How does a binder grip a patch that mixes greasy side chains, backbone groups and charges? This site on a blue (type 1) copper domain-containing protein from Pseudomonadota poses that problem: covering nonpolar surface is favorable, but polar groups that lose their water need new partners.

Target sequence: MLMHKKRGSRVKVFGICLAFLLTPFVATKAYAGGYAQHQISIKGFEFVPKELQVSRGDTVVWVNHDIVPHSIVISSTEQAISPELESGETFIYVVGSSMAYECGLHPSMTGKLTIP

Starting nanobody (VHH) sequence: QVQLVESGGGSVQAGGSLRLSCAASGRTDSINVMAWFRQAPGKERENVAVIIVRGGKPYYAESVKGRFTISRDNAKNTVYLQMNSLKPEDTAVYYCAAIAGGVIRFGQDGGYDYWGQGTQVTVSS

Predicted complex (target, then binder):
């Protein structure tokens, strides 16, 4: 079910955002889409999946299933975006742009988030 | 190619000790990680200990911390698992595994491309 917003000449009022949530209505596909959540497993010194298509605003959750700690480092800047994740720990990230990354402890472990 | 051969398995009473060995041969200069896994009957295979070849840093599953020690003899390309204070729950087939550079694997236990045939450890009460 698809819902379209209405606009009047006086749309600059901020106090009415709640009114947009009453939708007895959805549709279709073109979308007012919600943001997706994705999971990447870390095991055996690999990111699984190694490459993931995402959209800006989506959430990516890394879960460390290894007994060895791992971390998430942006490949181009070498900037760590996560702490060291011990076994069983997770890291949650909101996607801003496409990103190639690697493990800071094991740089041969690589992964990629791609925004088409 | 890398080949791994385990030895040192056997039977022991609870509280006892065993030392497993894993001899690596072939293109051993490409090995980056060596590990021990175990599988008890009817259970999934689990990682027990890992050693990072460069630097020799060890890691352990919580269930064996303080009882098991992984170590490496660089000159012999051999990894050991010293198992102390053994419990009946440690009864399993123990496997040596390795990760070598430049190998990509899908649908397996991560990047561990090389496995030994396993050695039985039995701990009786």
């Amino acid at each position: 079910m698809l819902m379209h917003k209405k606009r009047g000449s006086r749309v600059k009022v901020f106090g009415i955002c709640l009114a947009f949530l009453l939708t007895p209505f959805v549709a279709t596909k073109a979308y007012a889409g919600g943001y997706a959540q994705h999971q990447i497993s870390i095991k055996g010194f690999e990111f699984v999946p190694k490459e993931l298509q995402v959209s800006r605003g989506d959430t990516v959750v890394w879960v460390n299933h290894d007994i060895v700690p791992h971390s998430i480092v942006i490949s181009s800047t070498e900037q760590a975006i996560s702490p060291e994740l011990e076994s069983g720990e997770t890291f949650i990230y909101v996607v801003g742009s496409s990103m190639a990354y690697e493990c800071g402890l094991h740089p041969s472990m690589t992964g990629k988030l791609t925004i088409p | 190619q890398v080949q791994l051969v385990e030895s040192g398995g056997g039977s022991v009473q609870a509280g006892g000790s065993l030392r497993l060995s894993c001899a690596a041969s072939g293109r051993t200069d490409s090995i980056n990680v060596m590990a021990w896994f175990r599988q008890a009957p009817g259970k999934e295979r689990e990682n027990v200990a890992v050693i990072i070849v460069r630097g020799g840093k060890p890691y352990y599953a919580e269930s064996v911390k303080g009882r098991f020690t992984i170590s490496r003899d660089n000159a012999k390309n051999t990894v050991y698992l010293q198992m102390n204070s053994l419990k009946p729950e440690d009864t399993a087939v123990y496997y040596c595994a390795a990760i070598a550079g430049g190998v990509i694997r899908f649908g397996q236990d991560g990047g561990y491309d090389y496995w030994g045939q396993g050695t039985q450890v039995t701990v009786s009460s």

All structures and outcomes here are computed predictions, plausible but not verified by measurement. Numbering is sequential along each chain and follows no antibody scheme.

The target's loops present Gly44, Phe45, Ile67, Val68 and Pro69, with Lys43 and Glu46 on adjoining strands. Each binder mutant is built from and compared with the reference, the best design so far, which is initially the starting nanobody.

## Mutant 1

In the binder's CDR3, Ile99 rests on target Phe45 and Arg105 grazes Glu46. Is the effect of p.Ile99Thr + p.Arg105Tyr on predicted affinity positive, negative, or null?

Prediction: Strongly negative. No reliable binding arrangement emerges. Lost nonpolar contact with Phe45 may contribute, but the two substitutions are not separated here.

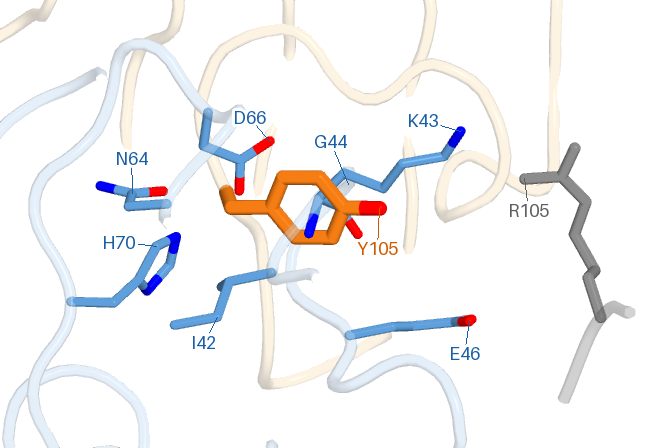
Overlay of p.Arg105Tyr, old side chain gray and new orange, with target residues including Lys43, Gly44 and Glu46 in blue. In every panel, a dashed line is a polar contact in that particular model; the text goes by what most predictions agree on, which may be fewer bonds.

## Mutant 2

Binder Tyr59, in CDR2, lies against target Val68 and Pro69. In CDR3, Asp109 brushes target Gly44, Tyr112 leans on it, and the Gly111 backbone hydrogen-bonds to Gly44 and Glu46. Does p.Tyr59Leu + p.Asp109Tyr + p.Gly111Asp + p.Tyr112Ile push modelled affinity up or down?

Prediction: Far down. The binder's placement becomes uncertain, perhaps because both loops are disturbed at once.

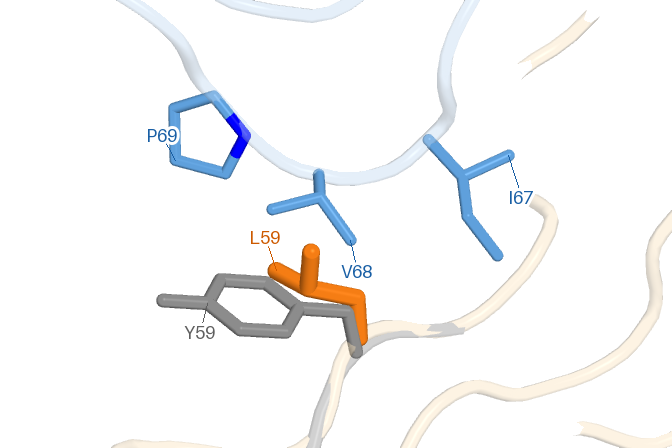
Overlay of p.Tyr59Leu beside target Ile67, Val68 and Pro69.

## Mutant 3

Does p.Tyr59Asn alone, removing the CDR2 ring that covers target Val68 and Pro69, reduce expected affinity?

Prediction: Yes, it seems to fall sharply. No dependable complex results. Asparagine is probably too short and polar to cover this nonpolar patch.

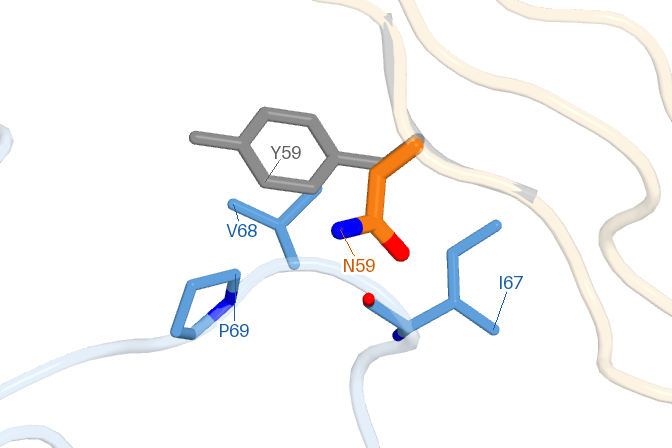
Overlay of p.Tyr59Asn beside target Ile67, Val68 and Pro69.

## Mutant 4

With p.Tyr59Arg, a long, charged side chain replaces the same ring over target Val68 and Pro69. Is this enhancing, neutral, or detrimental for computed affinity?

Prediction: Severely detrimental. The binder has no clear position, suggesting that length cannot stand in for a flat aromatic face.

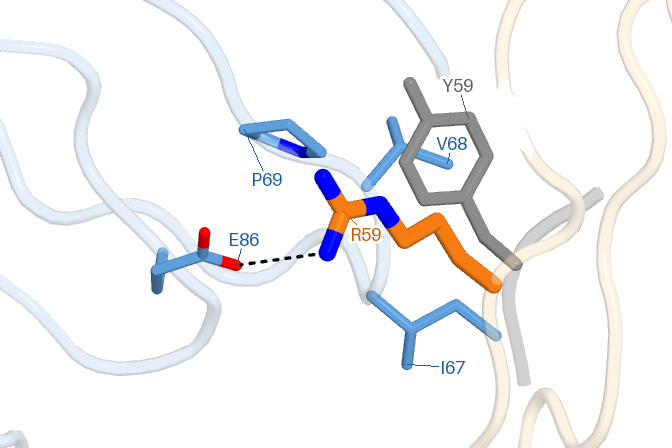
Close-up of p.Tyr59Arg with target Ile67, Val68, Pro69 and Glu86.

## Mutant 5

Binder Val50, in CDR2, nestles against target Phe45, Ile67 and Val68, while binder Tyr112 meets Gly44. Is p.Val50Leu + p.Tyr112Trp expected to make a better binder?

Prediction: No, a much worse one. Its contacts cannot be assigned reliably. Both side chains grow, so crowding at either position is plausible.

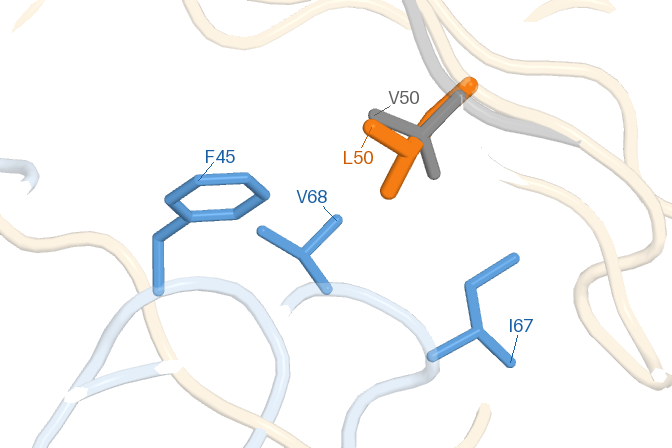
Overlay of p.Val50Leu beside target Phe45, Ile67 and Val68.

## Mutant 6

Binder Val50 and Tyr59 together cover target Phe45 and Ile67 through Pro69. Binder Asp109 skims Gly44, and Gly111 hydrogen-bonds to target Gly44 and Glu46. Is the effect of p.Val50Pro + p.Tyr59Asn + p.Asp109Tyr + p.Gly111Ala on modelled affinity positive, negative, or null?

Prediction: Strongly negative. The binding geometry is unresolved. Since p.Tyr59Asn is damaging alone, little can be inferred about its companions.

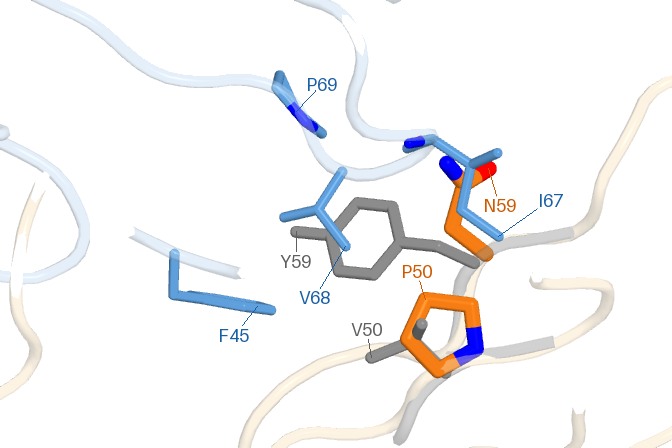
Overlay of p.Val50Pro + p.Tyr59Asn with target Phe45, Ile67, Val68 and Pro69.

## Mutant 7

Binder Ile52, in CDR2, presses against target Phe45. Would you expect p.Ile52Ser to push affinity up or down?

Prediction: Steeply down. No convincing complex forms. Small, polar serine probably leaves part of the phenyl ring uncovered.

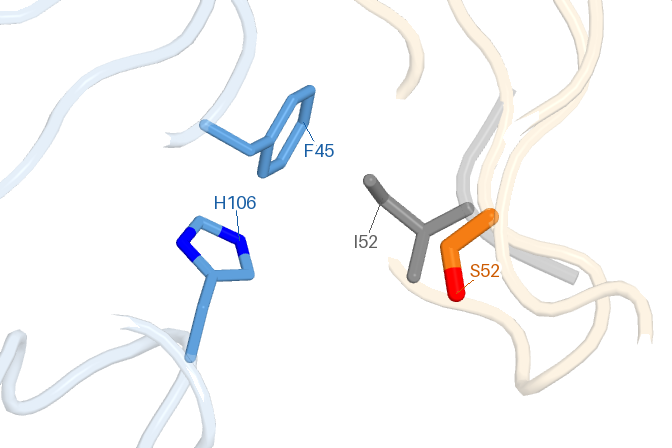
Overlay of p.Ile52Ser with target Phe45 and His106.

## Mutant 8

Binder Val33, in CDR1, touches target Phe45, and Tyr59 covers Val68 and Pro69. In CDR3, Gly110 grazes target Lys43, Gly44 and Glu46, while Gly111 hydrogen-bonds to the latter two. Does p.Val33Phe + p.Tyr59Val + p.Gly110His + p.Gly111Gln reduce predicted affinity?

Prediction: Yes, it seems to drop greatly. The binder cannot be placed with confidence. Added bulk, the missing tyrosine ring or reduced loop flexibility could each contribute.

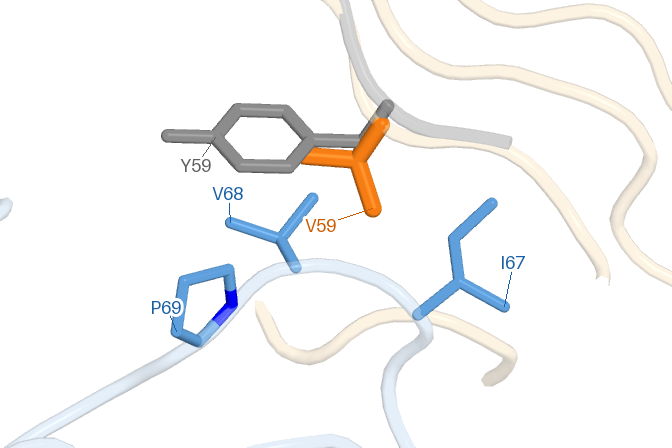
Overlay of p.Tyr59Val beside target Ile67, Val68 and Pro69.

## Mutant 9

The ring of binder Tyr112, in CDR3, lies against target Gly44. How would you classify p.Tyr112Asn for computed affinity: enhancing, neutral, or detrimental?

Prediction: Highly detrimental. The interface is no longer well defined. Glycine leaves its backbone accessible, and a broad ring probably covers it better than a small amide does.

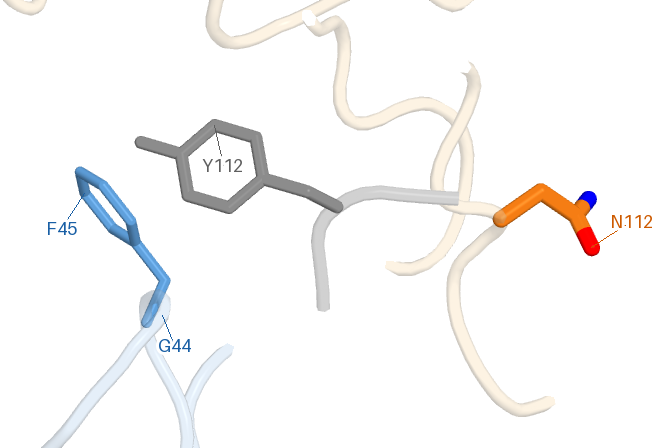
Overlay of p.Tyr112Asn with target Gly44 and Phe45.

## Mutant 10

Binder Gly111 hydrogen-bonds through its backbone to target Gly44 and Glu46, and neighboring Tyr112 covers Gly44. Is p.Gly111Asp + p.Tyr112Phe predicted to make a better binder?

Prediction: No, a far worse one. No trustworthy arrangement appears, although a ring remains. Aspartate might strain the loop or repel Glu46, but the lost tyrosine hydroxyl could also matter.

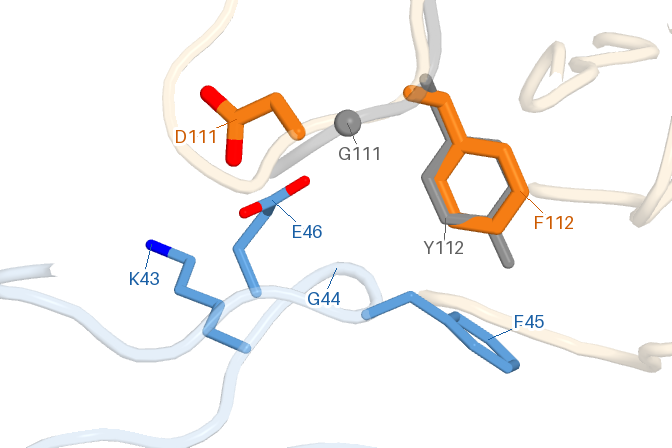
Close-up of p.Gly111Asp + p.Tyr112Phe with target Lys43, Gly44, Phe45 and Glu46.

## Mutant 11

In CDR3, Ile104 has no lasting contact with the target, and Arg105 only brushes target Glu46. Is the effect of p.Ile104Pro + p.Arg105Gly on expected affinity positive, negative, or null?

Prediction: Positive, and this mutant becomes the reference. Neither new residue consistently touches the target, so contacts do not explain the gain. Proline followed by glycine often favors a turn, which might suit this loop.

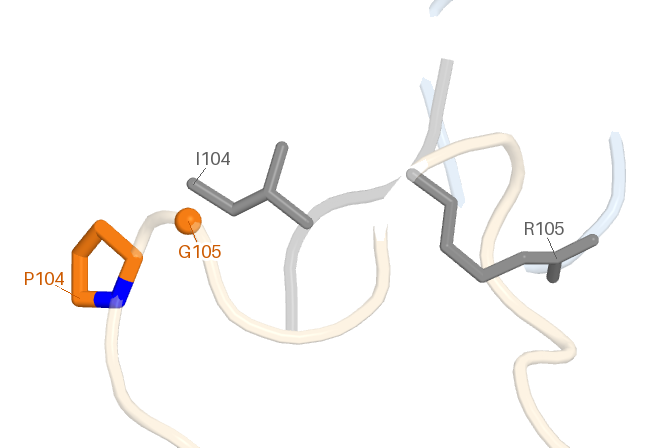
Overlay of p.Ile104Pro + p.Arg105Gly, with no target residue near enough to draw.

## Mutant 12

Binder Val33 and Ile52 touch target Phe45, Tyr59 now reaches Ile67 as well as Val68 and Pro69, and Gly110 skims Glu46. Does p.Val33Ile + p.Ile52Val + p.Tyr59Arg + p.Gly110Arg move modelled affinity up or down?

Prediction: Far down. The binder's position is again uncertain. The arginine at 59, damaging by itself in the starting design, may be enough to explain this.

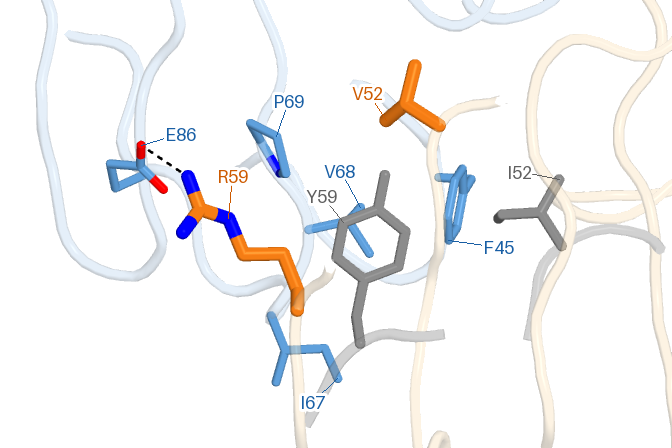
Close-up of p.Ile52Val + p.Tyr59Arg with target Phe45, Ile67, Val68, Pro69 and Glu86.

## Mutant 13

Binder Tyr59 spans target Ile67, Val68 and Pro69. Does p.Tyr59Met, which offers a flexible nonpolar chain, reduce computed affinity?

Prediction: Yes, it seems to decrease greatly. No secure fit emerges. Alongside the asparagine and arginine mutants, this suggests that the patch favors tyrosine's shape, beyond simple hydrophobicity.

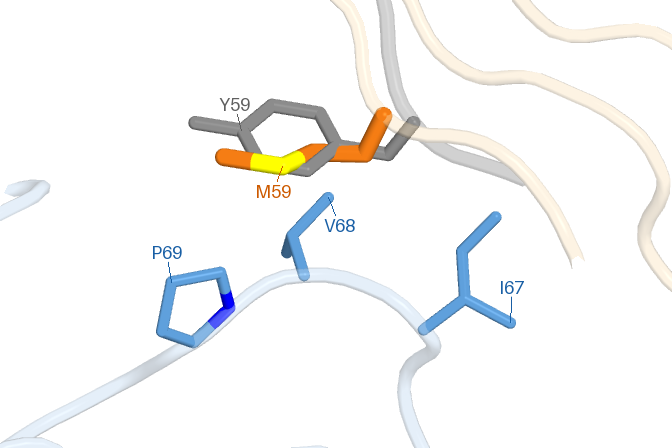
Close-up of p.Tyr59Met with target Ile67, Val68 and Pro69.

## Mutant 14

Binder Gly107, in CDR3, makes no persistent target contact. Is p.Gly107Ser enhancing, neutral, or detrimental for predicted affinity?

Prediction: Enhancing, and the substitution joins the reference. Ser107 makes no persistent contact either, but binder Asp109 gains a salt bridge to target Lys43, while binder Gly111 loses its hydrogen bond to Glu46. Serine may act indirectly by restricting the loop's shape.

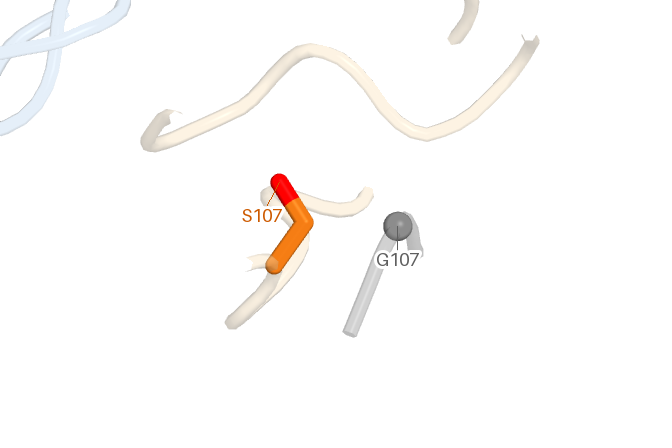
Overlay of p.Gly107Ser, with no target residue within drawing range.

## Mutant 15

Binder Val50 sits against target Phe45, Ile67 and Val68. Is p.Val50Trp expected to make a better binder?

Prediction: No, a much worse one. The complex has no reliable geometry. Tryptophan is probably too bulky for the space that valine occupies.

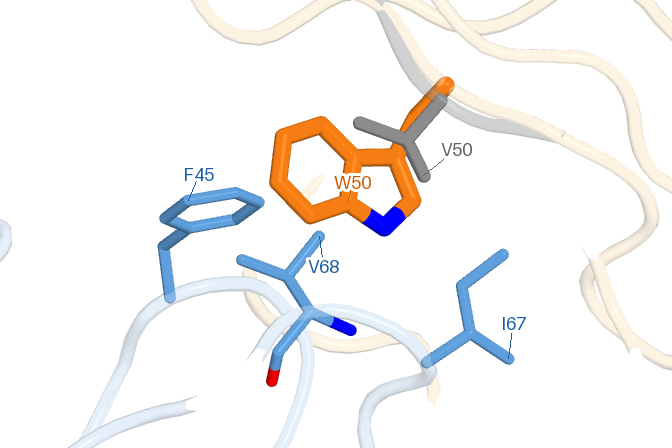
Overlay of p.Val50Trp beside target Phe45, Ile67 and Val68.

## Mutant 16

Binder Asn32 in CDR1, Pro58 in CDR2, and Phe106 and Asp113 in CDR3 all lack sustained target contacts. Is the effect of p.Asn32Thr + p.Pro58Thr + p.Phe106Asn + p.Asp113Asn on modelled affinity positive, negative, or null?

Prediction: Positive, and all four enter the reference. None engages the target steadily, but the backbone of binder Ser107 gains a hydrogen bond to target Lys43, which loses its salt bridge with binder Asp109. CDR3 may settle differently, though no single substitution can be credited.

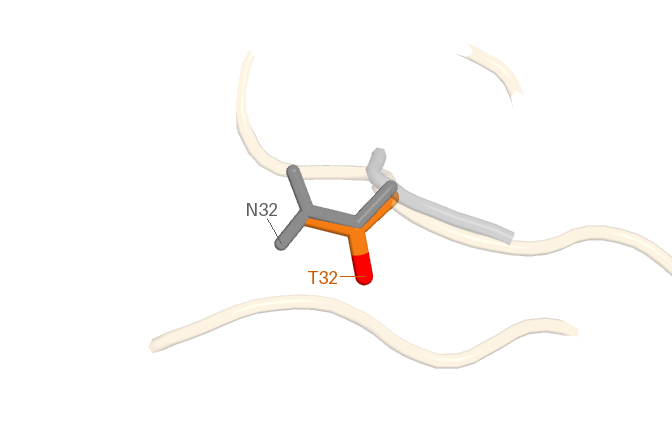
Close-up of p.Asn32Thr, with no target residue close enough to show.

## Mutant 17

Binder Ile99, in CDR3, rests on target Phe45. In your view, does p.Ile99Thr alone push predicted affinity up or down?

Prediction: Down, so the reference stands. Thr99 loses the Phe45 contact and only grazes target Gly44. The backbones of binder Gln108 and Gly111 gain hydrogen bonds to target Lys43, but these apparently do not repay the lost nonpolar packing.

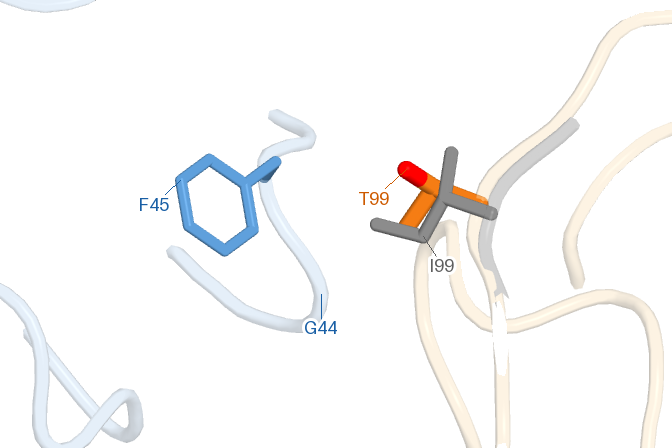
Close-up of p.Ile99Thr with target Gly44 and Phe45.

## Which design comes out best?

Mutant 16 does, and it is predicted to be far better than the start. It carries p.Asn32Thr + p.Pro58Thr + p.Ile104Pro + p.Arg105Gly + p.Phe106Asn + p.Gly107Ser + p.Asp113Asn.

Final sequence: QVQLVESGGGSVQAGGSLRLSCAASGRTDSITVMAWFRQAPGKERENVAVIIVRGGKTYYAESVKGRFTISRDNAKNTVYLQMNSLKPEDTAVYYCAAIAGGVPGNSQDGGYNYWGQGTQVTVSS

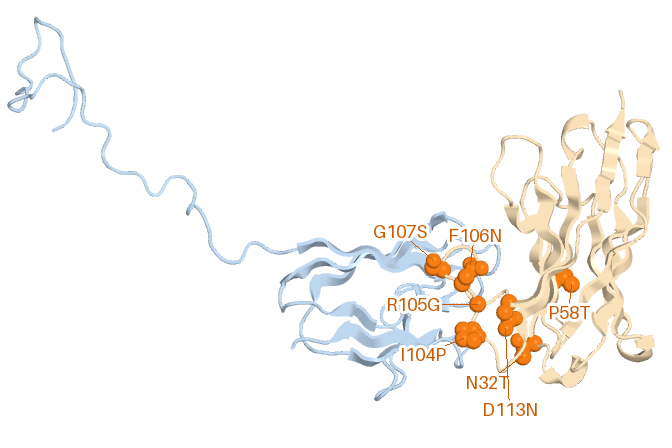
The whole final complex, target pale blue and binder pale orange, with side chains that differ from the start as orange spheres.

## What does this target want from a binder?

The predictions favor surrounding target Phe45 with branched nonpolar side chains: binder Val33, Val50, Ile52 and Ile99. Target Ile67 meets binder Val50 and framework Asn47. Tyrosine is favored at binder position 59, over target Val68 and Pro69, and at 112, over target Gly44.

The modelled hydrogen bonds come from the binder's backbone, linking Gly111 to target Gly44 and Ser107 to target Lys43. Keeping Gly111 looks prudent, although it is only ever replaced alongside other residues.

The predictions disfavor small polar residues at binder positions 52, 99 and 112, tryptophan's bulk at 50, and even a nonpolar methionine in place of Tyr59. They favor preserving this core while varying positions with little direct contact, particularly 104 to 107 in CDR3, where the benefit may come from loop shape.